# Tuning a nanobody against Cas2

The target is the CRISPR-associated endoribonuclease Cas2 from Caldiarchaeum subterraneum: MSTKPTHILVIYDVSDDGRRFELAAALKRLGLTRVQRSAFVGPCTVALISDVKNVSRRIIDFSTDNVQIYPLTPASYRLRVVVGREFRDEDGDVAGGYVV

The starting binder is a 123-residue nanobody: QVQLQESGGGLVQAGGSLRVSCAASGRTFSDYDMAWFRQAPGKEREFLAAMFDDGDTEYGDSVRGRFTISRDYAKNSVDLQLDGLRPEDTAVYYCAAYDLGYYGSEYRLEYYWGQGTQVTVSS

Here is the predicted structure of the unmutated complex.
């Protein structure tokens, strides 16, 4: 399996409703895809990582909030297992994995 | 430039329902990123709900389960259904279009606001 990351996973914990909306909105505008209520995936590029860091620093309250960015290898991304209700995109496409 | 017009506000008794609508006009109106806020007298503007251009939604925790955002493609509008209304929901309800601006070395959301529609909930 390749060890070079191809995707990033961005997860966050933001307590304020307004800041949480703004972060989700910004991540979508940067081209990331929502995969959970507080989790997004996008391509692993220096530019995107920099942009996510920039917008996160602008939006979050450092005393209460955090954002984490995890590089994912192709195997990590393609072989994920889904348990429970599938998270569906706007067109209703299934994200993949197994419903247990 | 987008121009926004809210409608559907009014007086309703506690426990009632109301539907507010946000119509956008301009050269292009399609799947805009749109959000609803409200502002009660003496309070800061409060985020309520957003509809993203991909159809995903976001809700403030205080209104999740009571308010529902939806897109009406026939009217080219983004609507907010207000259910289980309480006197504390009394406010001017604003819609906004928003975009991510790059300002100097920083990103920030930029908002384009409508004029608002008054919702008054009597006890």
């Amino acid at each position: 399996m390749s060890t070079k990351p191809t995707h990033i996973l961005v997860i966050y914990d933001v307590s304020d409703d307004g800041r949480r909306f703004e972060l989700a909105a910004a991540l979508k505008r940067l081209g990331l895809t929502r995969v959970q209520r507080s989790a997004f995936v996008g391509p692993c590029t220096v530019a995107l990582i920099s942009d996510v860091k920039n917008v996160s620093r602008r939006i979050i309250d450092f005393s209460t909030d955090n954002v984490q960015i995890y590089p994912l290898t192709p195997a990590s991304y393609r072989l994920r297992v889904v348990v429970g209700r599938e998270f569906r995109d706007e067109d209703g496409d299934v994200a993949g994995g197994y419903v247990v | 430039q987008v121009q926004l017009q809210e409608s559907g506000g009014g007086l309703v008794q506690a426990g009632g329902s109301l539907r507010v609508s946000c119509a956008a006009s301009g050269r292009t109106f399609s799947d805009y990123d749109m959000a609803w806020f409200r502002q009660a007298p003496g309070k800061e503007r409060e985020f309520l709900a957003a509809m993203f251009d991909d159809g995903d939604t976001e809700y403030g925790d205080s209104v999740r389960g009571r308010f529902t955002i939806s897109r009406d493609y026939a009217k080219n509008s983004v609507d907010l259904q207000l259910d289980g209304l309480r006197p504390e929901d009394t406010a001017v309800y604003y819609c906004a279009a928003y975009d991510l601006g790059y300002y100097g070395s920083e990103y920030r959301l930029e908002y384009y606001w409508g004029q608002g529609t008054q919702v008054t909930v009597s006890s």

The site on Cas2 is mostly helical, with F21, A24, A25, L30 and V55 offering nonpolar surface among the positive charges of R20, K28, R29, R34, R37 and R58. In the starting model, the nanobody's CDR2 lay against the target's F21 and K28, while CDR3 reached from F21 across to a second helix carrying D51 and R58.

Every structure and every change in binding described here was computed, not measured. All mutations are in the nanobody, which is numbered sequentially rather than by an antibody scheme.

## Trial 1: F52Y and Y98F

This pair was predicted to strengthen binding, and it became the running best. In CDR2, Y52 kept the old ring's contacts with the target's F21, A24, A25 and K28. In CDR3, F98 still lay against Cas2's F21 and A25 and added E22. Shedding a hydroxyl may suit that largely nonpolar spot, though neither mutation can be credited alone.

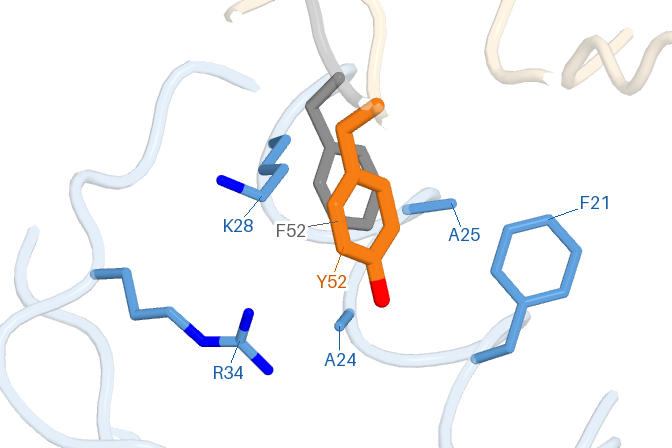
F52Y beside Cas2's F21, A24, A25 and K28, with the old side chain gray, the new one orange and target residues blue. These views use one predicted model apiece and draw its polar contacts as dashes; only those that persist from model to model count as bonds in the text.

## Trial 2: G55R and L100Q

The modelled interaction got much weaker, and both mutations were dropped. CDR3's L100 had rested on the target's A26, R29 and V55, whereas polar glutamine found no lasting partner. Neither did R55 in CDR2, where glycine had only grazed Cas2's E90. The nanobody shifted, and its D53 and D54 lost their salt bridges.

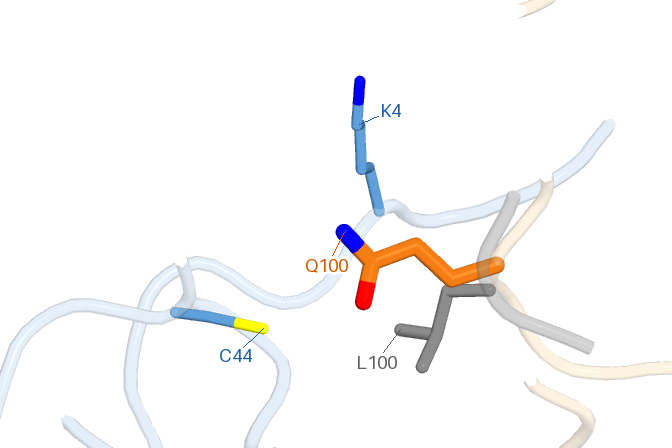
L100Q near Cas2's K4 and C44, with the old binder laid onto the new pose.

## Trial 3: D54S and L109I

Predicted binding fell sharply, so the running best stood. CDR2's D54 had formed a salt bridge with the target's K28, and CDR3's L109 had by now settled against Cas2's R58 and I59. The variant could not be placed reliably. Serine's lack of charge is one plausible cause, and isoleucine's different branching another.

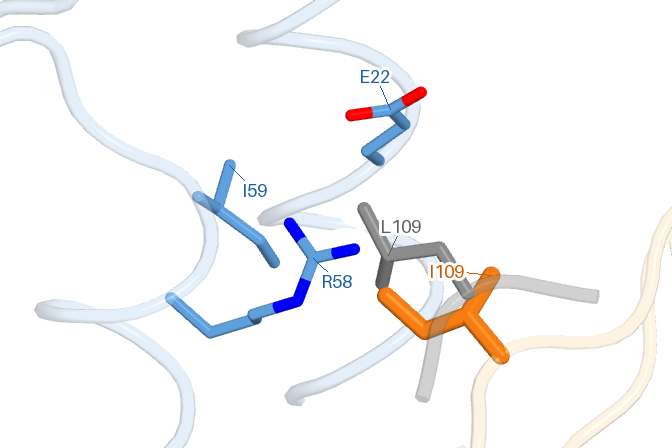
L109I near Cas2's E22, R58 and I59, with the variant laid onto the earlier pose.

## Trial 4: E58D, D99F and R108E

Together these strengthened the modelled interaction, and all three were carried forward. In CDR2, the shorter D58 kept both salt bridges to the target's R34 and R37. In CDR3, F99 gave up a bridge to Cas2's R29 and made no consistent contact, while E108 gained a bridge to Cas2's R58. Replacing a positive charge with a negative one beside an arginine makes chemical sense, but its share of the gain was not isolated.

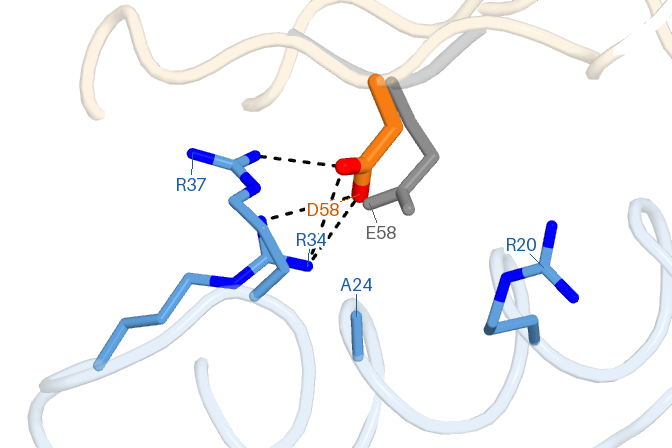
E58D with Cas2's R20, A24, R34 and R37.

## Trial 5: D31E and Y32V

Predicted binding was essentially unchanged, and the pair was not kept. Both CDR1 positions only brushed the target's R29, before and after. A longer acid and the loss of a ring probably mattered little so near the edge of the interface.

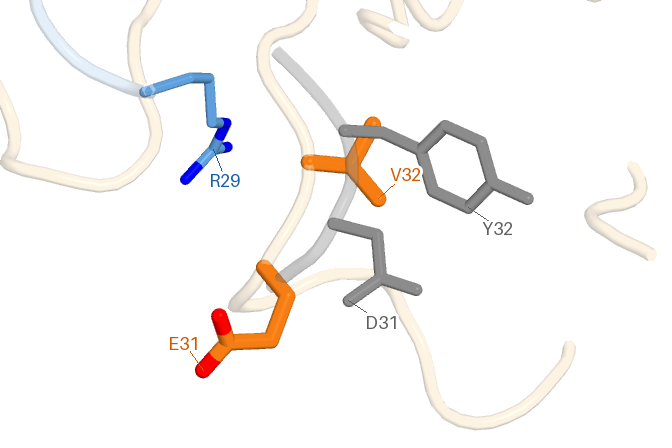
D31E and Y32V beside Cas2's R29.

## Trial 6: S30R and T57A

The modelled interaction held level, leaving the running best in place. CDR1's R30 gained a backbone hydrogen bond to the target's R29, with no evident benefit. CDR2's A57 kept threonine's backbone hydrogen bond to Cas2's R37, which evidently did not need the threonine side chain.

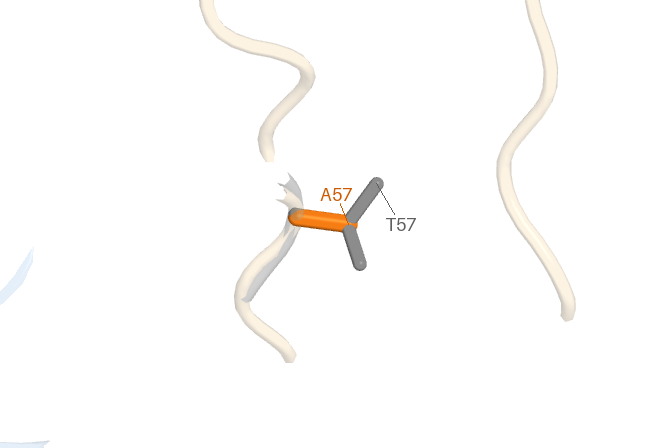
T57A, with no target residue close enough to be drawn.

## Trial 7: Y52I and L109Y

These mutations were predicted to weaken binding greatly and were discarded. Y52 had spread its ring over the target's F21, A24, A25 and K28, a span that isoleucine may be too compact to cover. Tyrosine also added bulk where L109 had met Cas2's R58 and I59. No dependable pose emerged to show which mattered.

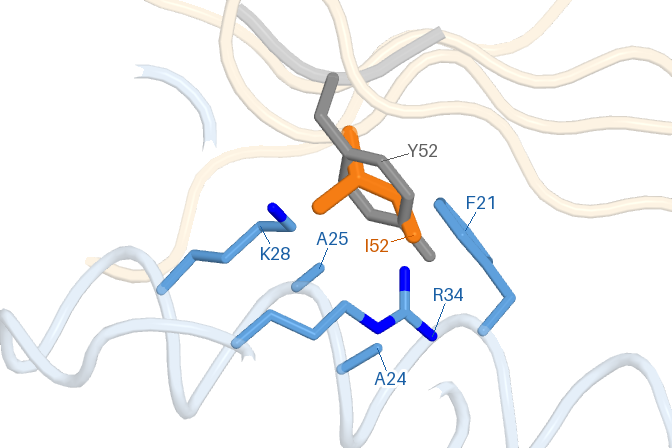
Y52I near Cas2's F21, A24, A25 and K28, with the variant laid onto the earlier pose.

## Trial 8: Y52Q and G55Y

Binding was predicted to be far weaker, and neither mutation was kept. Glutamine put a flexible polar chain where Y52 had covered the target's F21 and nearby alanines. G55 had no regular contact, but replacing glycine could strain the CDR2 turn. With the pose uncertain, both explanations remain guesses.

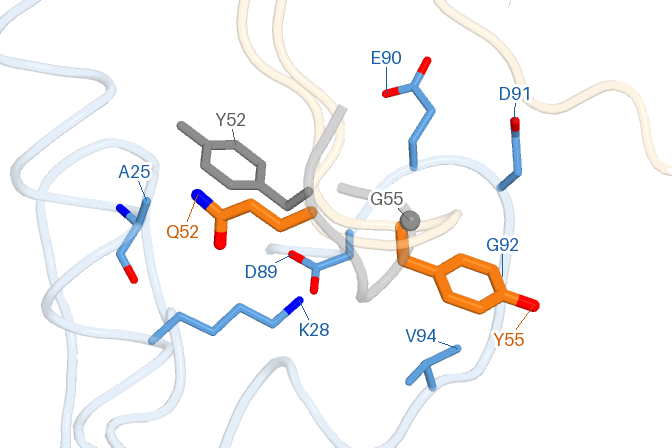
Y52Q and G55Y with Cas2's A25, K28, D89 and E90.

## Trial 9: A50M, Y107R and L109V

The running best stayed, as this trio greatly weakened the modelled interaction and left no convincing pose. CDR2's small A50 had sat against the target's F21, where methionine may not fit. CDR3's Y107 had lain on Cas2's L30, D51, N54 and V55 and hydrogen-bonded to D51, a fit arginine is unlikely to copy. Valine also shortened L109's reach toward the target's R58 and I59.

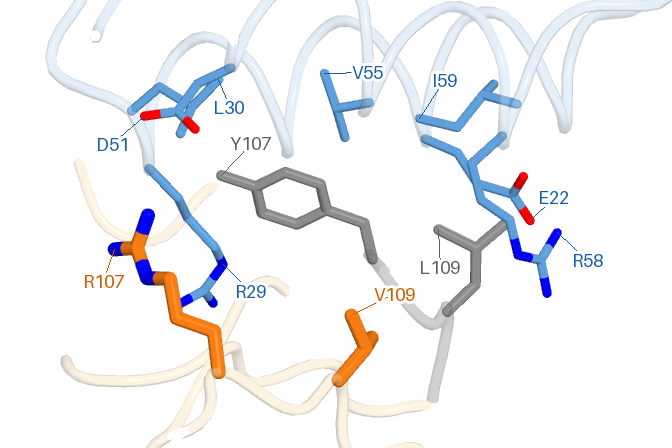
Y107R and L109V near Cas2's L30, D51, V55, R58 and I59, with the variant laid onto the earlier pose.

## Trial 10: A35V, D58G and Y111R

A large predicted loss of binding ruled this set out. CDR1's A35 and CDR3's Y111 had both touched the target's F21, and Y111 had hydrogen-bonded to Cas2's E22. Glycine removed the acid that bridged the target's R34 and R37. Crowding, a lost ring or a lost charge could each be responsible, and the pose was too uncertain to tell.

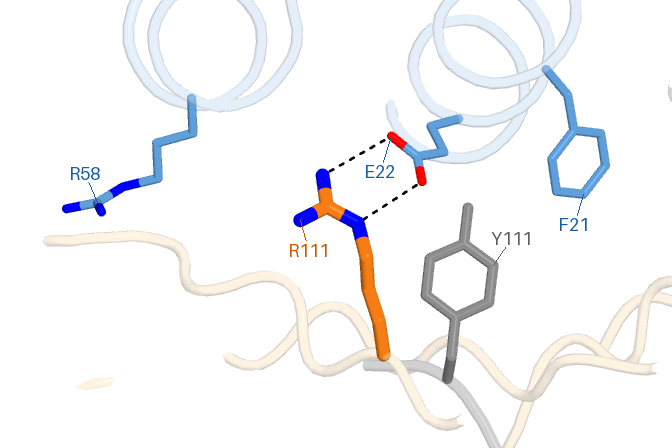
Y111R with Cas2's F21, E22 and R58.

## Trial 11: Y107D and L109Y

The modelled interaction got weaker, and the pair was set aside. D107 lost tyrosine's contacts with the target's L30, D51, N54 and V55 and merely skimmed its R58. A short acid is a poor match for nonpolar surface beside another acid. Y109 retained leucine's contacts with Cas2's R58 and I59, which points to position 107 here and casts more suspicion on Y52I in trial 7.

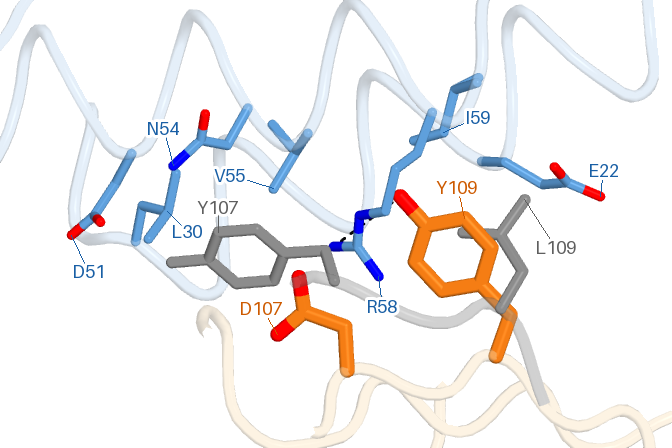
Y107D and L109Y with Cas2's L30, D51, V55, R58 and I59.

## Trial 12: T57E and E108A

Predicted binding stayed about the same, so the running best was retained. E57 lost the backbone hydrogen bond to the target's R37 and only grazed its R34, while A108 gave up the salt bridge to Cas2's R58. Unless the two effects cancelled, that bridge is worth less than trial 4 suggested. Simply removing the nanobody's R108 may have been the useful part.

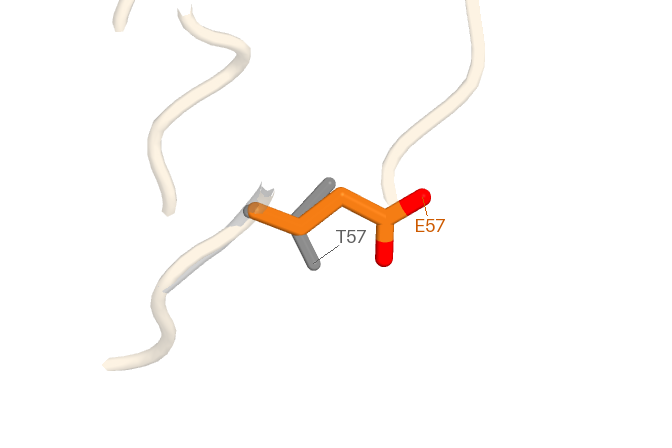
T57E, with no target residue near enough to be shown.

## Trial 13: D31N, Y52F and D54N

The three were predicted to weaken binding substantially and were dropped. N31 gained a backbone hydrogen bond to the target's R29, and F52 kept all of tyrosine's partners. The nanobody's neutral N54, however, lost the salt bridge to Cas2's K28, and its D56 lost bridges to the target's K28 and R34. The nanobody's D33 and D53 picked up that lysine, apparently without compensating. As in trial 3, the missing charge at 54 is a likely contributor.

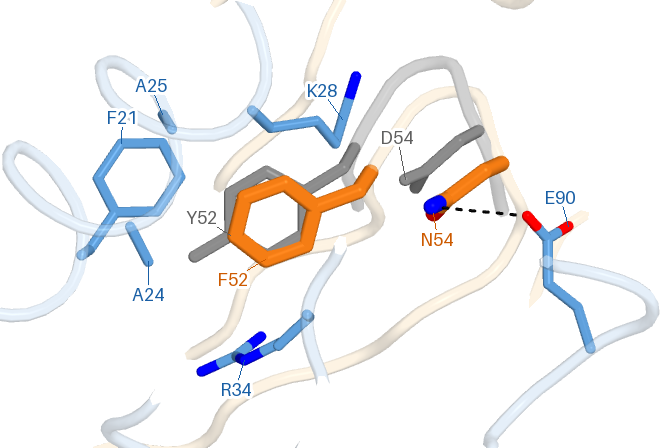
Y52F and D54N with Cas2's F21, A25, K28 and E90.

## Trial 14: A50I and Y107F

The modelled interaction became much weaker, and the running best stood. Phenylalanine kept the ring at 107 but lacked the hydroxyl that had bonded to the target's D51. Isoleucine, like methionine earlier, may have crowded Cas2's F21 from position 50. Without a trustworthy pose, the two effects could not be separated.

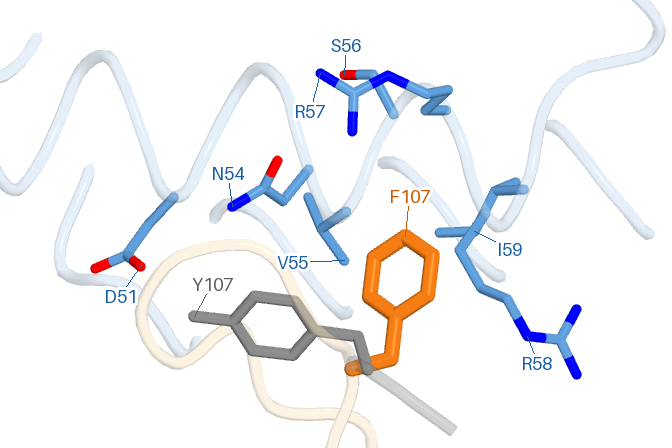
Y107F near Cas2's D51, N54, V55 and R58, with the variant laid onto the earlier pose.

## Trial 15: D56K, F98M and Y111F

Predicted binding dropped steeply, with no reliable pose, and nothing was carried forward. CDR2's D56 had bridged the target's K28, R34 and R37, so lysine there would probably be repelled. The other mutations removed F98's ring from Cas2's F21 and A25, and the hydroxyl through which Y111 had bonded to Cas2's E22.

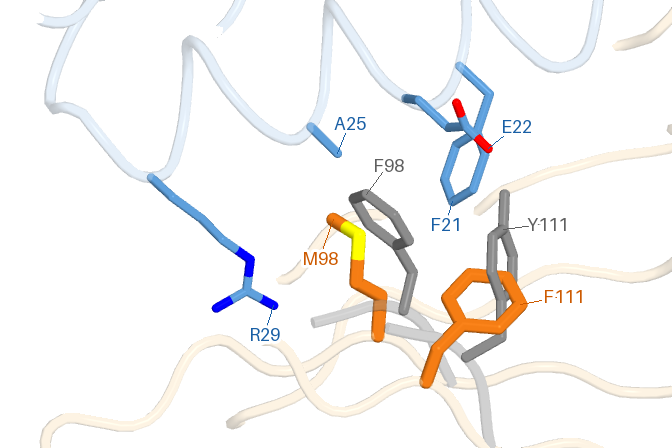
F98M and Y111F near Cas2's F21, E22 and A25, with the variant laid onto the earlier pose.

## Trial 16: S30G and Y52T

This pair was predicted to bind far more weakly and was not kept. S30 had hardly touched the target's R29 and had tolerated arginine, although glycine could loosen CDR1. The model settled on no clear pose, but the likelier cause is threonine being too small to replace Y52 over Cas2's F21, A24, A25 and K28.

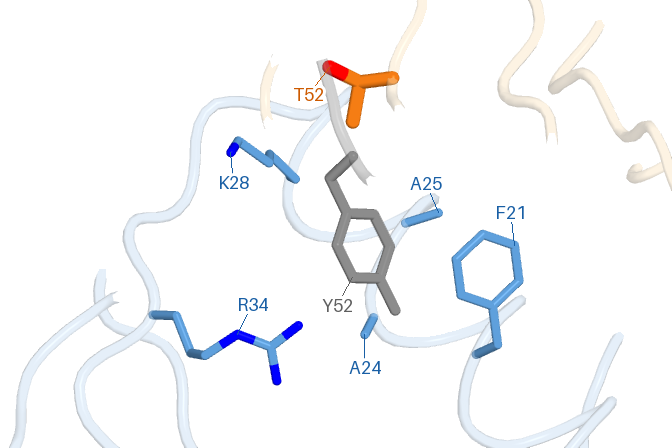
Y52T with Cas2's F21, A24, A25 and K28.

## Trial 17: Y52N, D54Q and Y107N

The modelled interaction weakened severely, and the variant was discarded. Neutral amides replaced the ring on the target's F21, the acid paired with its K28, and the ring on its L30 and V55. No pose could be assigned with confidence, and any of these losses could have contributed.

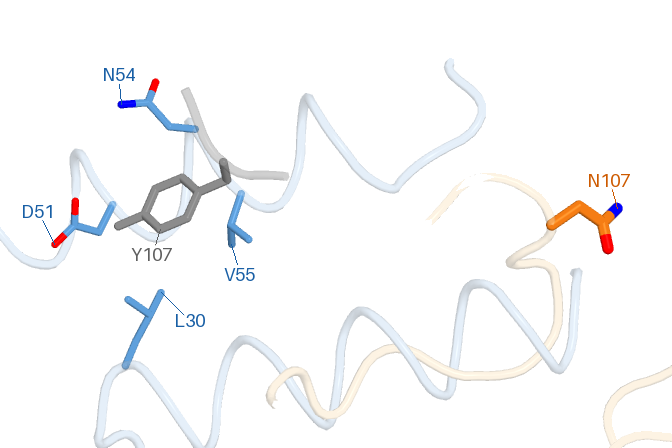
Y107N near Cas2's L30, D51, N54 and V55, with the variant laid onto the earlier pose.

## Trial 18: Y32H and D56I

Much weaker predicted binding left the running best unchanged. H32 brushed the target's R29 just as tyrosine had. I56 leaned on Cas2's R34 and F87 but could not replace aspartate's three salt bridges, and the nanobody's D58 and D61 lost bridges to the target's R34 and R20, respectively. Since position 32 had tolerated valine, D56I is the probable cause.

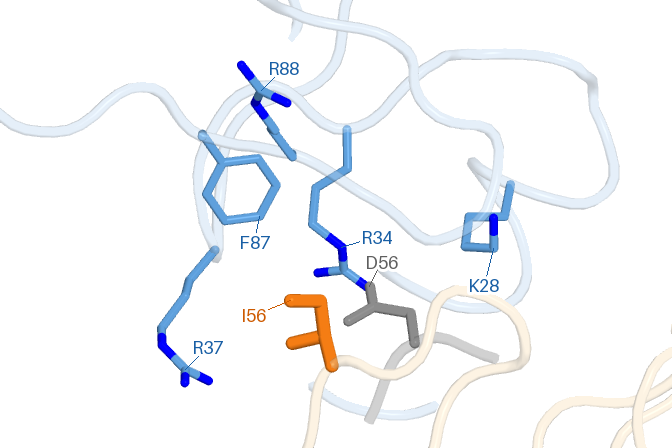
D56I with Cas2's K28, R34, R37 and F87.

## The final design

The best design came from trial 4, carried F52Y, E58D, Y98F, D99F and R108E, and was predicted to bind much more strongly than the start: QVQLQESGGGLVQAGGSLRVSCAASGRTFSDYDMAWFRQAPGKEREFLAAMYDDGDTDYGDSVRGRFTISRDYAKNSVDLQLDGLRPEDTAVYYCAAFFLGYYGSEYELEYYWGQGTQVTVSS

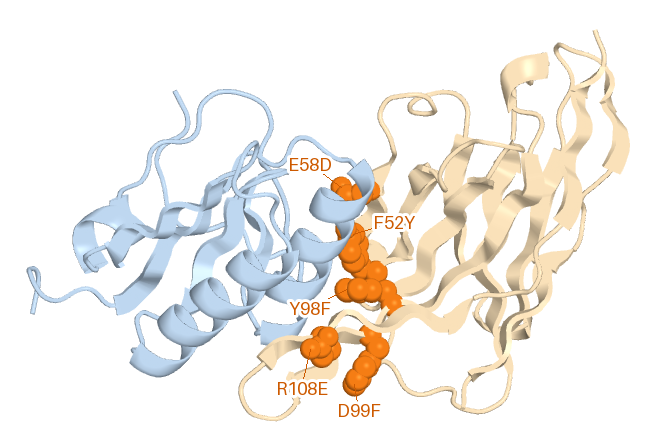
The final complex, with Cas2 pale blue, the nanobody pale orange and side chains that differ from the start as orange spheres.

## What Cas2 wants from a binder

The predictions favor aromatic rings around the target's F21, supplied by the nanobody's F47, Y52, F98 and Y111, with small alanines at 35 and 50. They favor acids at binder positions 54, 56 and 58, facing Cas2's K28, R34 and R37. In CDR3, they favor tyrosine at 107, which covers the target's L30 and V55 while bonding to its D51, and leucines at 100 and 109. Binder positions 30 to 32 and 57 looked more forgiving, and 108 appeared to accept glutamate or alanine.

Mutations always came in groups, so these preferences are inferences. The predictions argue most consistently against losing the ring at 52, replacing Y107, enlarging A50, substituting G55, or neutralizing or reversing the CDR2 acids that face the target's positive patch.